# Mutating a nanobody against a cupin domain

A glutamate on one strand of the target stood out in this site, receiving hydrogen bonds from several residues of the nanobody's CDR2 loop. The target was a cupin type-2 domain-containing protein from a Dehalococcoidia bacterium. All structures and outcomes were computed by prediction, and none was measured.

Target sequence: MRIIRQPDVPKEEATNRAIFFGGRVFSQGFVDSNSSKFFNMAVVSFEKGARNKFHVHSSDQILYVTDGTGIVATEDQEHIVSSGTTIHVPAGEKHWHGATGNSEFAHITITSVGSTTEIL

Starting nanobody: EVQLVESGGGLVQPGGSLRLSCAASGFTFSKYFMSWVRQAPGKGLEWVSYISGFGAMINYADSVKGRFTISRDNSKNTLYLQMNSLRAEDTASYYCAREPRSGPDYDVWGQGTLVTVSS

Folding the sequences together gives this model.
Amino acid sequence: MRIIRQPDVPKEEATNRAIFFGGRVFSQGFVDSNSSKFFNMAVVSFEKGARNKFHVHSSDQILYVTDGTGIVATEDQEHIVSSGTTIHVPAGEKHWHGATGNSEFAHITITSVGSTTEIL
Amino acid sequence: EVQLVESGGGLVQPGGSLRLSCAASGFTFSKYFMSWVRQAPGKGLEWVSYISGFGAMINYADSVKGRFTISRDNSKNTLYLQMNSLRAEDTASYYCAREPRSGPDYDVWGQGTLVTVSS
């Protein structure tokens, strides 16, 4: 059994990754292939106005909003989401998400170990 | 063929207003973030504002916040920039730009429209 407190995990700046745009982005990893056969789990934090590009994952993705207000979008719709919201993104669904211009935004992300991301 | 065509530039006095338009064609307009980018004479490119495909996400450069308003009408495939309280430092060529769905740079540009703010 592993018990991990979020404040004990350093935020790693992810701003320069090709998928992110518009501001600073940070990641905190909790579960990966070193500790689980099945799950990747991290918290991703977006500064105001930061977002990712349209992309797909090879696995399903679960997002759970932990802080602030963000936008989750498909090619046809945009949704404002806030703390306590779960978003299920099926494998292969084209989407993007990020912080609004007026709020920070943070969420848990869960994917399968070995999940790949394709930026569109 | 993918095209962006700006209009609405001109000469205006300080404190005045202009509305820029950008007509888009050859692609599904609502699927793309759109930006306004400007270039003052002899200067580099300066990002002004962007808007998401359906307008839920809007952001501005600090230099124009509170004075400029970006909008879009997806039924008309048109991007707008309402510019109020214009200043001499707003003098520039204003470009409409499409953000690519992937990659770091704008992949389609208009030809630009010149805005001159002169007392």

Numbering is sequential along each chain, so the glutamate was target Glu78. Each step mutated the nanobody and was compared with the baseline, the best design up to that point.

## Step 1: phenylalanine 33 to valine, glycine 55 to isoleucine, proline 100 to phenylalanine

Phe33 (CDR1) packed against target Arg51 and Trp96, Gly55 (CDR2) grazed Glu78, and the backbone of Pro100 (CDR3) hydrogen-bonded to Lys53. With these mutations, the predicted interface became weaker. No reliable pose emerged, leaving the cause unresolved.

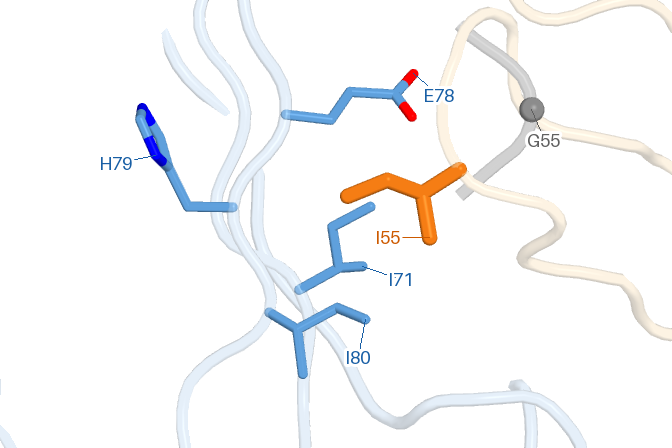
Glycine 55 to isoleucine near target Ile71 and Glu78, with the old side chain gray, the new orange and target residues blue. Each close-up shows one of several predicted models, with close polar atoms joined by dashes; the text goes by what most predictions agree on, which may be fewer bonds.

## Step 2: methionine 57 to arginine

Met57 (CDR2) lay against target Gly49, Arg51, Ile71 and Trp96. The arginine variant's modelled interaction lost strength, and its placement was uncertain. A positive charge probably suited neither the nonpolar surfaces nor neighbouring Arg51.

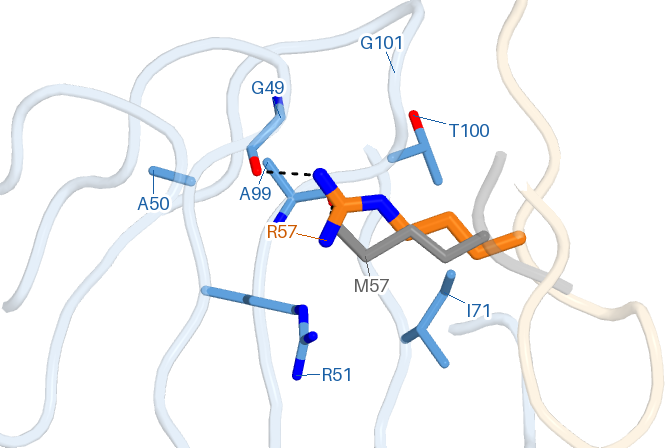
Methionine 57 to arginine near target Gly49, Arg51 and Ile71.

## Step 3: tyrosine 50 to glutamate, methionine 57 to threonine

Tyr50 (CDR2) hydrogen-bonded to the backbone of target Gly49, which Met57 also touched. Predicted affinity declined, with no dependable pose. The shorter threonine may have left methionine's space unfilled, though glutamate could equally have been responsible.

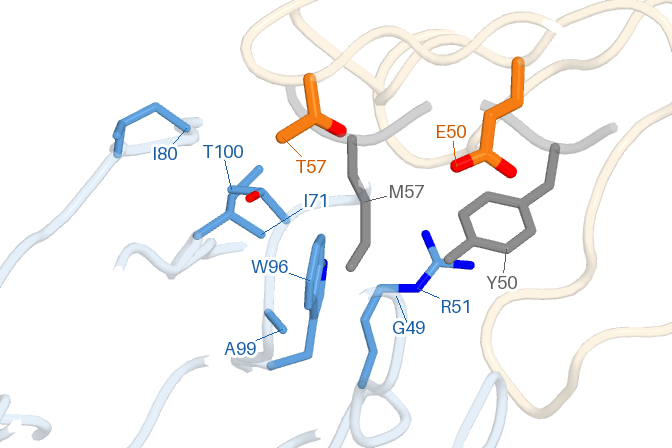
Methionine 57 to threonine and tyrosine 50 to glutamate near target Gly49, Arg51 and Trp96.

## Step 4: tyrosine 50 to phenylalanine, serine 52 to glutamate

Tyr50 bonded to target Gly49, while Ser52 (CDR2) hydrogen-bonded to Glu78 and packed on Trp96. Modelling suggested that these mutations loosened binding. The pose was unresolved, but repulsion between the new glutamate and target Glu78 was plausible.

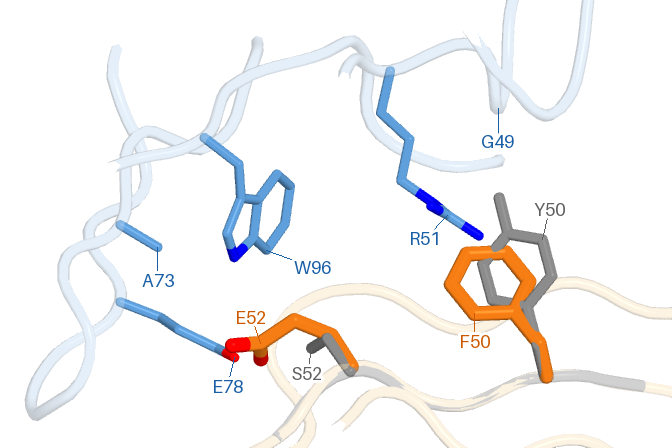
Tyrosine 50 to phenylalanine and serine 52 to glutamate, laid onto the earlier pose near target Gly49, Glu78 and Trp96.

## Step 5: tyrosine 50 to leucine

This mutation alone removed the tyrosine that bonded to target Gly49. The variant won on predicted affinity and became the baseline. Leu50 made no consistent target contact, so the contacts did not explain the gain, although the hydrogen bond appeared dispensable.

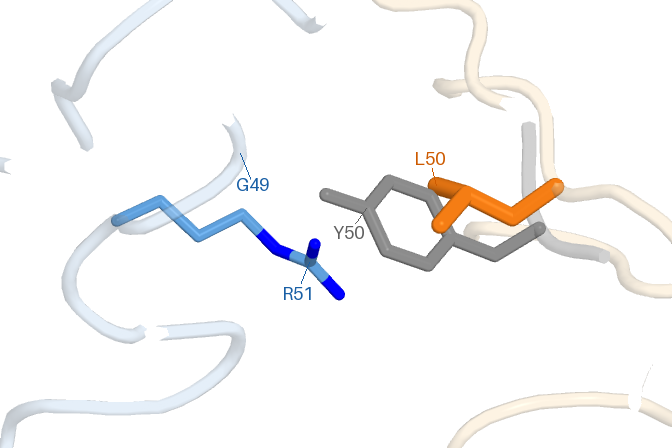
Tyrosine 50 to leucine near target Gly49 and Arg51.

## Step 6: alanine 56 to valine, methionine 57 to asparagine, proline 104 to aspartate

Ala56 (CDR2) packed on target Ile71 and Glu78, bonding to the latter through its backbone. Met57 covered Gly49, Arg51 and Ile71, and Pro104 (CDR3) brushed Lys53. Computed affinity came out far behind, without a credible pose. Loss of methionine's nonpolar packing may have contributed.

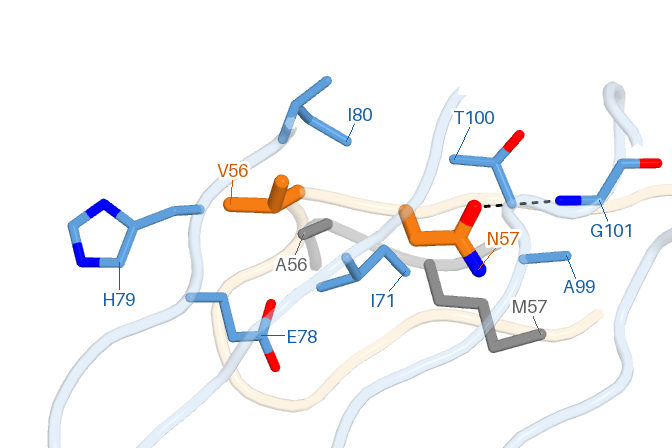
Methionine 57 to asparagine and alanine 56 to valine near target Ile71, Glu78 and Ile80.

## Step 7: leucine 50 to proline, serine 52 to valine, glycine 53 to tyrosine

Leu50 had no regular partner, whereas Ser52 and the backbone of Gly53 (CDR2) both bonded to target Glu78. The predicted interface became much weaker, and the nanobody could not be placed reliably. Valine lacks serine's hydroxyl, and either other mutation could have distorted CDR2.

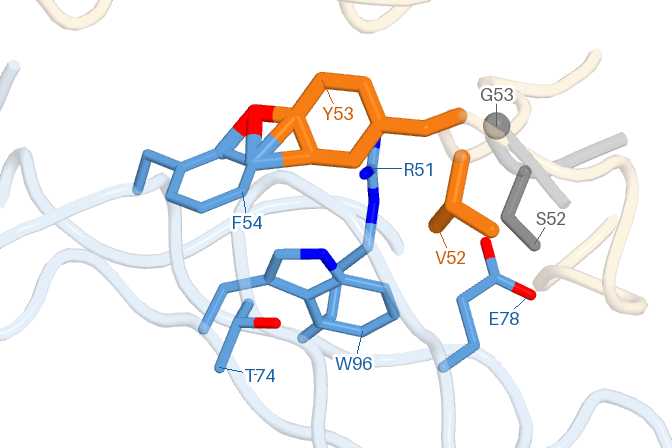
Serine 52 to valine and glycine 53 to tyrosine near target Glu78 and Trp96.

## Step 8: phenylalanine 33 to tryptophan, serine 52 to tyrosine, proline 104 to tryptophan

Phe33 and Ser52 both rested on target Trp96, and Pro104 lightly touched Lys53. The modelled interaction lost much of its strength. No pose was trustworthy, but three larger aromatic side chains may have crowded the interface.

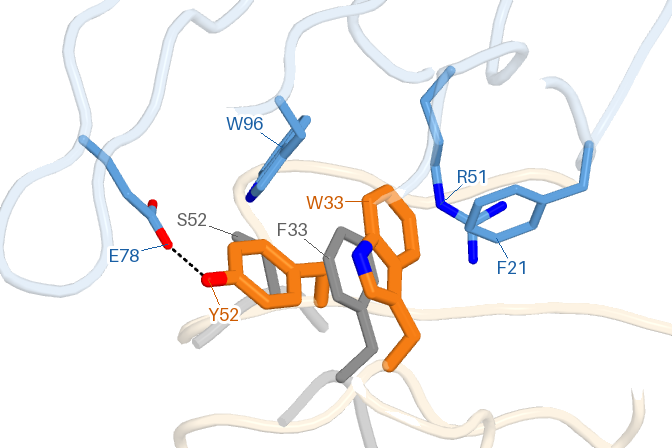
Phenylalanine 33 to tryptophan and serine 52 to tyrosine near target Arg51, Glu78 and Trp96.

## Step 9: phenylalanine 33 to glutamate, leucine 50 to methionine

Phe33 packed on target Arg51 and Trp96, while Leu50 lacked a steady contact. Predicted affinity declined sharply, and the pose was uncertain. Although glutamate can pair with arginine, it may have been a poor substitute for a ring against Trp96.

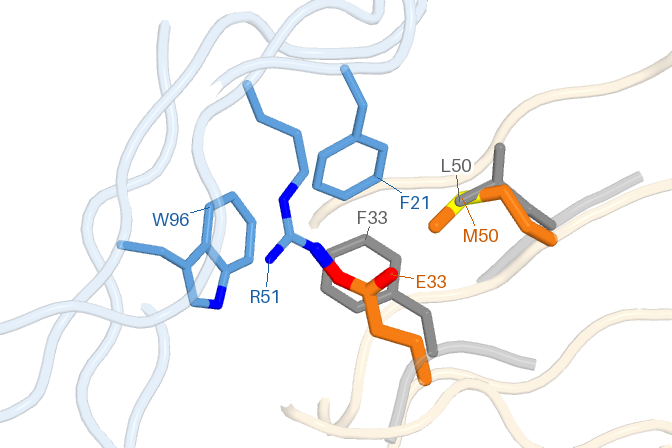
Phenylalanine 33 to glutamate and leucine 50 to methionine near target Phe21, Arg51 and Trp96.

## Step 10: lysine 31 to histidine, serine 102 to glycine

Lys31 (CDR1) formed a salt bridge with target Glu75, and Ser102 (CDR3) packed on Leu120 and bonded to its backbone. Modelling suggested essentially unchanged binding, and the baseline stayed. His31 only grazed target Phe54 and Glu75. Gly102 made a backbone bond with target Leu120, while nanobody Gly103 lost its bond to Lys53. The salt bridge thus seemed inessential.

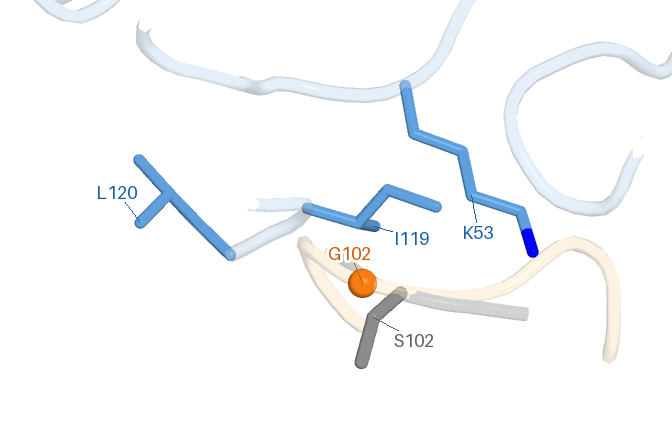
Serine 102 to glycine near target Lys53, Ile119 and Leu120.

## Step 11: lysine 31 to histidine, serine 102 to threonine

Lys31 again started out paired with target Glu75, and Ser102 with Leu120. This variant won on predicted affinity, and both mutations were carried forward. His31 packed on Glu75 and Thr102 on Leu120, while Gly103 kept its bond to target Lys53. Only position 102 differed from step 10, favoring threonine over glycine, perhaps because it offered packing surface and steadied the loop.

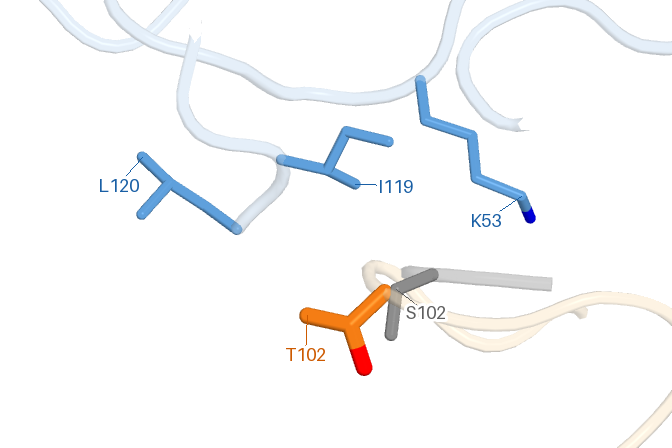
Serine 102 to threonine near target Lys53, Ile119 and Leu120.

## Step 12: phenylalanine 54 to tyrosine, glycine 103 to alanine, proline 104 to asparagine

Nanobody Phe54 (CDR2) packed on target Asp76 and Glu78, with a backbone bond to Glu78. Gly103 (CDR3) bonded to target Lys53, and Pro104 had no stable contact. Computed affinity came out far behind, with no reliable pose. Replacing both glycine and proline may have reshaped CDR3.

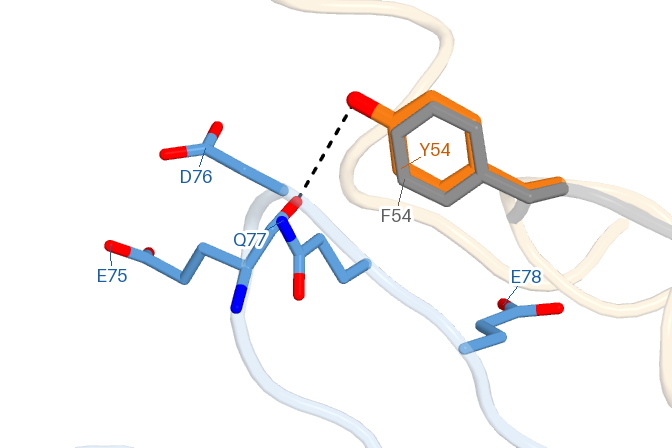
Phenylalanine 54 to tyrosine near target Asp76, Gln77 and Glu78.

## Step 13: methionine 57 to glutamine

Met57 packed on target Gly49, Arg51 and Ile71. Under glutamine, the predicted interface became weaker. Gln57 still touched Ile71 and hydrogen-bonded to Arg51 and the backbone of target Ala99. These bonds apparently did not repay the lost packing and the cost of stripping water from an amide.

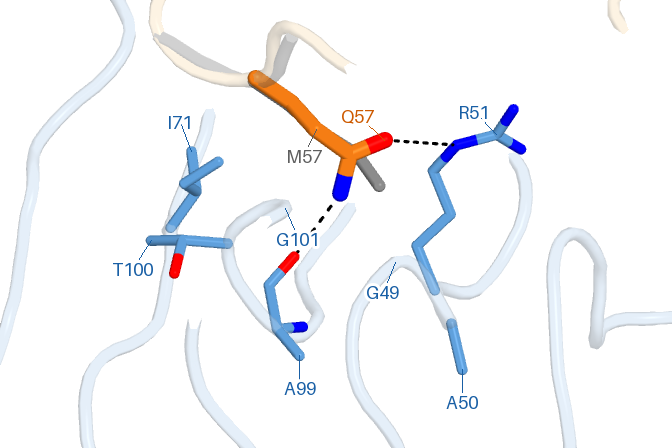
Methionine 57 to glutamine near target Arg51, Ile71 and Ala99.

## Step 14: leucine 50 to tyrosine, phenylalanine 54 to leucine, methionine 57 to tyrosine

Leu50 now grazed target Arg51, nanobody Phe54 lay on Asp76 and Glu78, and Met57 covered Gly49, Arg51 and Ile71. The modelled interaction lost considerable strength and gave no convincing pose. Reversing step 5 and replacing the flexible methionine with a rigid ring were both possible causes.

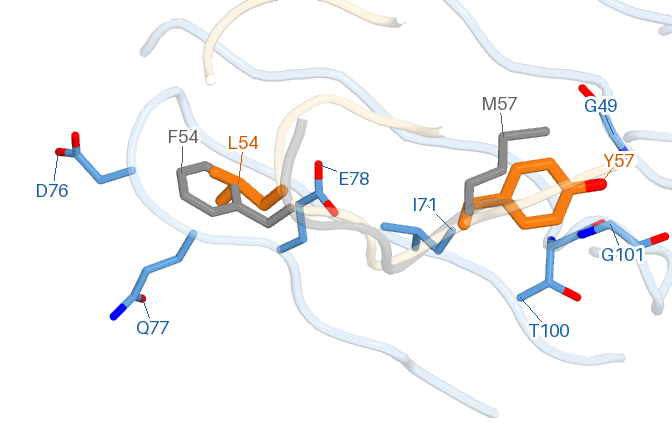
Methionine 57 to tyrosine and phenylalanine 54 to leucine, laid onto the earlier pose near target Gly49, Ile71 and Glu78.

## Step 15: phenylalanine 54 to methionine, asparagine 59 to tyrosine

Nanobody Phe54 packed on target Asp76 and Glu78, while Asn59 (CDR2) skimmed Gly49 and Gly101. Predicted affinity declined steeply. With the pose uncertain, the contacts offered no explanation.

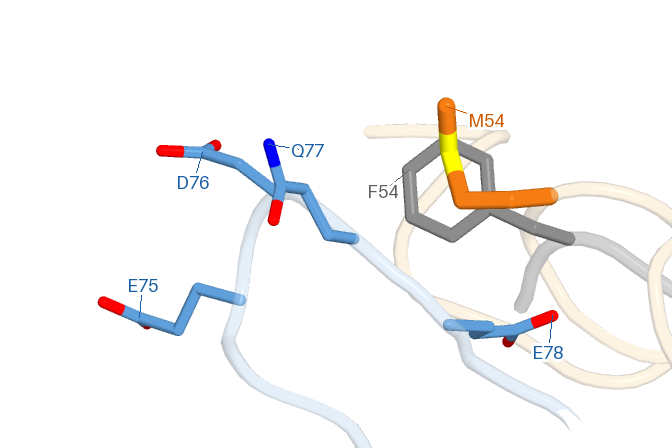
Phenylalanine 54 to methionine near target Asp76, Gln77 and Glu78.

## Step 16: phenylalanine 54 to leucine, alanine 56 to leucine, proline 100 to serine

Nanobody Phe54 packed on target Asp76 and Glu78, Ala56 on Ile71 and Glu78, and the Pro100 backbone bonded to Lys53. Modelling suggested tighter binding, and all three mutations were kept.

Each position retained its backbone hydrogen bond. Leu54 additionally reached target Gln77, and Leu56 reached His79 and Ile80. Met57 regained target Trp96, and nanobody Arg101 bonded to the Leu120 backbone, though it also neared the like-charged Lys94. Broader packing along the strand probably helped, but no mutation was isolated, and Leu54 had also appeared in the unsuccessful step 14.

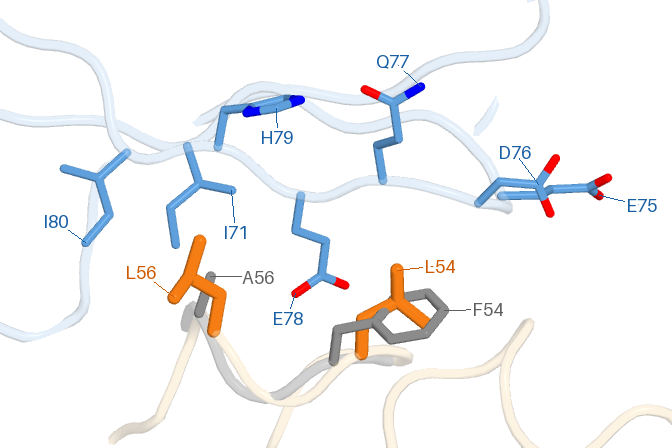
Phenylalanine 54 to leucine and alanine 56 to leucine near target Ile71 and the stretch from Glu75 to Ile80.

## The resulting design

The step 16 variant was the best overall, carrying His31, Leu50, Leu54, Leu56, Ser100 and Thr102. It was predicted to bind far better than the start, with moderate confidence in its interface.

Final nanobody: EVQLVESGGGLVQPGGSLRLSCAASGFTFSHYFMSWVRQAPGKGLEWVSLISGLGLMINYADSVKGRFTISRDNSKNTLYLQMNSLRAEDTASYYCARESRTGPDYDVWGQGTLVTVSS

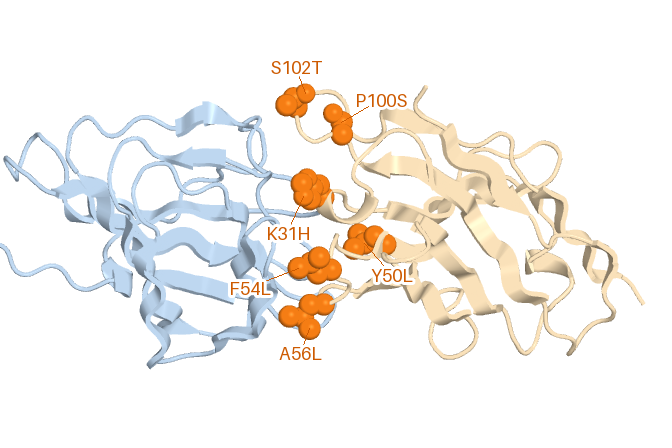
The final complex, with the target pale blue, the nanobody pale orange and side chains differing from the start as orange spheres.

## What the predictions favored

Target Glu78 anchored the modelled interface through nanobody Ser52 and the backbone of residues 53 to 56. The predictions favored a small hydroxyl side chain at 52 and, as a combination with Ser100, leucines at 54 and 56 along that strand.

The surface around target Arg51, Ile71 and Trp96 suited an aromatic Phe33 and a flexible, nonpolar Met57. Leucine was preferred to tyrosine at 50. In CDR3, Glu99 and Arg101 formed salt bridges with target Arg51 and Glu75, though neither was varied. The Ser100 backbone held target Lys53, and Thr102 packed on Leu120.

The models argued most directly against charged or polar replacements for Met57, even one that added hydrogen bonds. Variants altering Phe33, Ser52 or Pro104 also consistently fared worse, although always with other mutations present.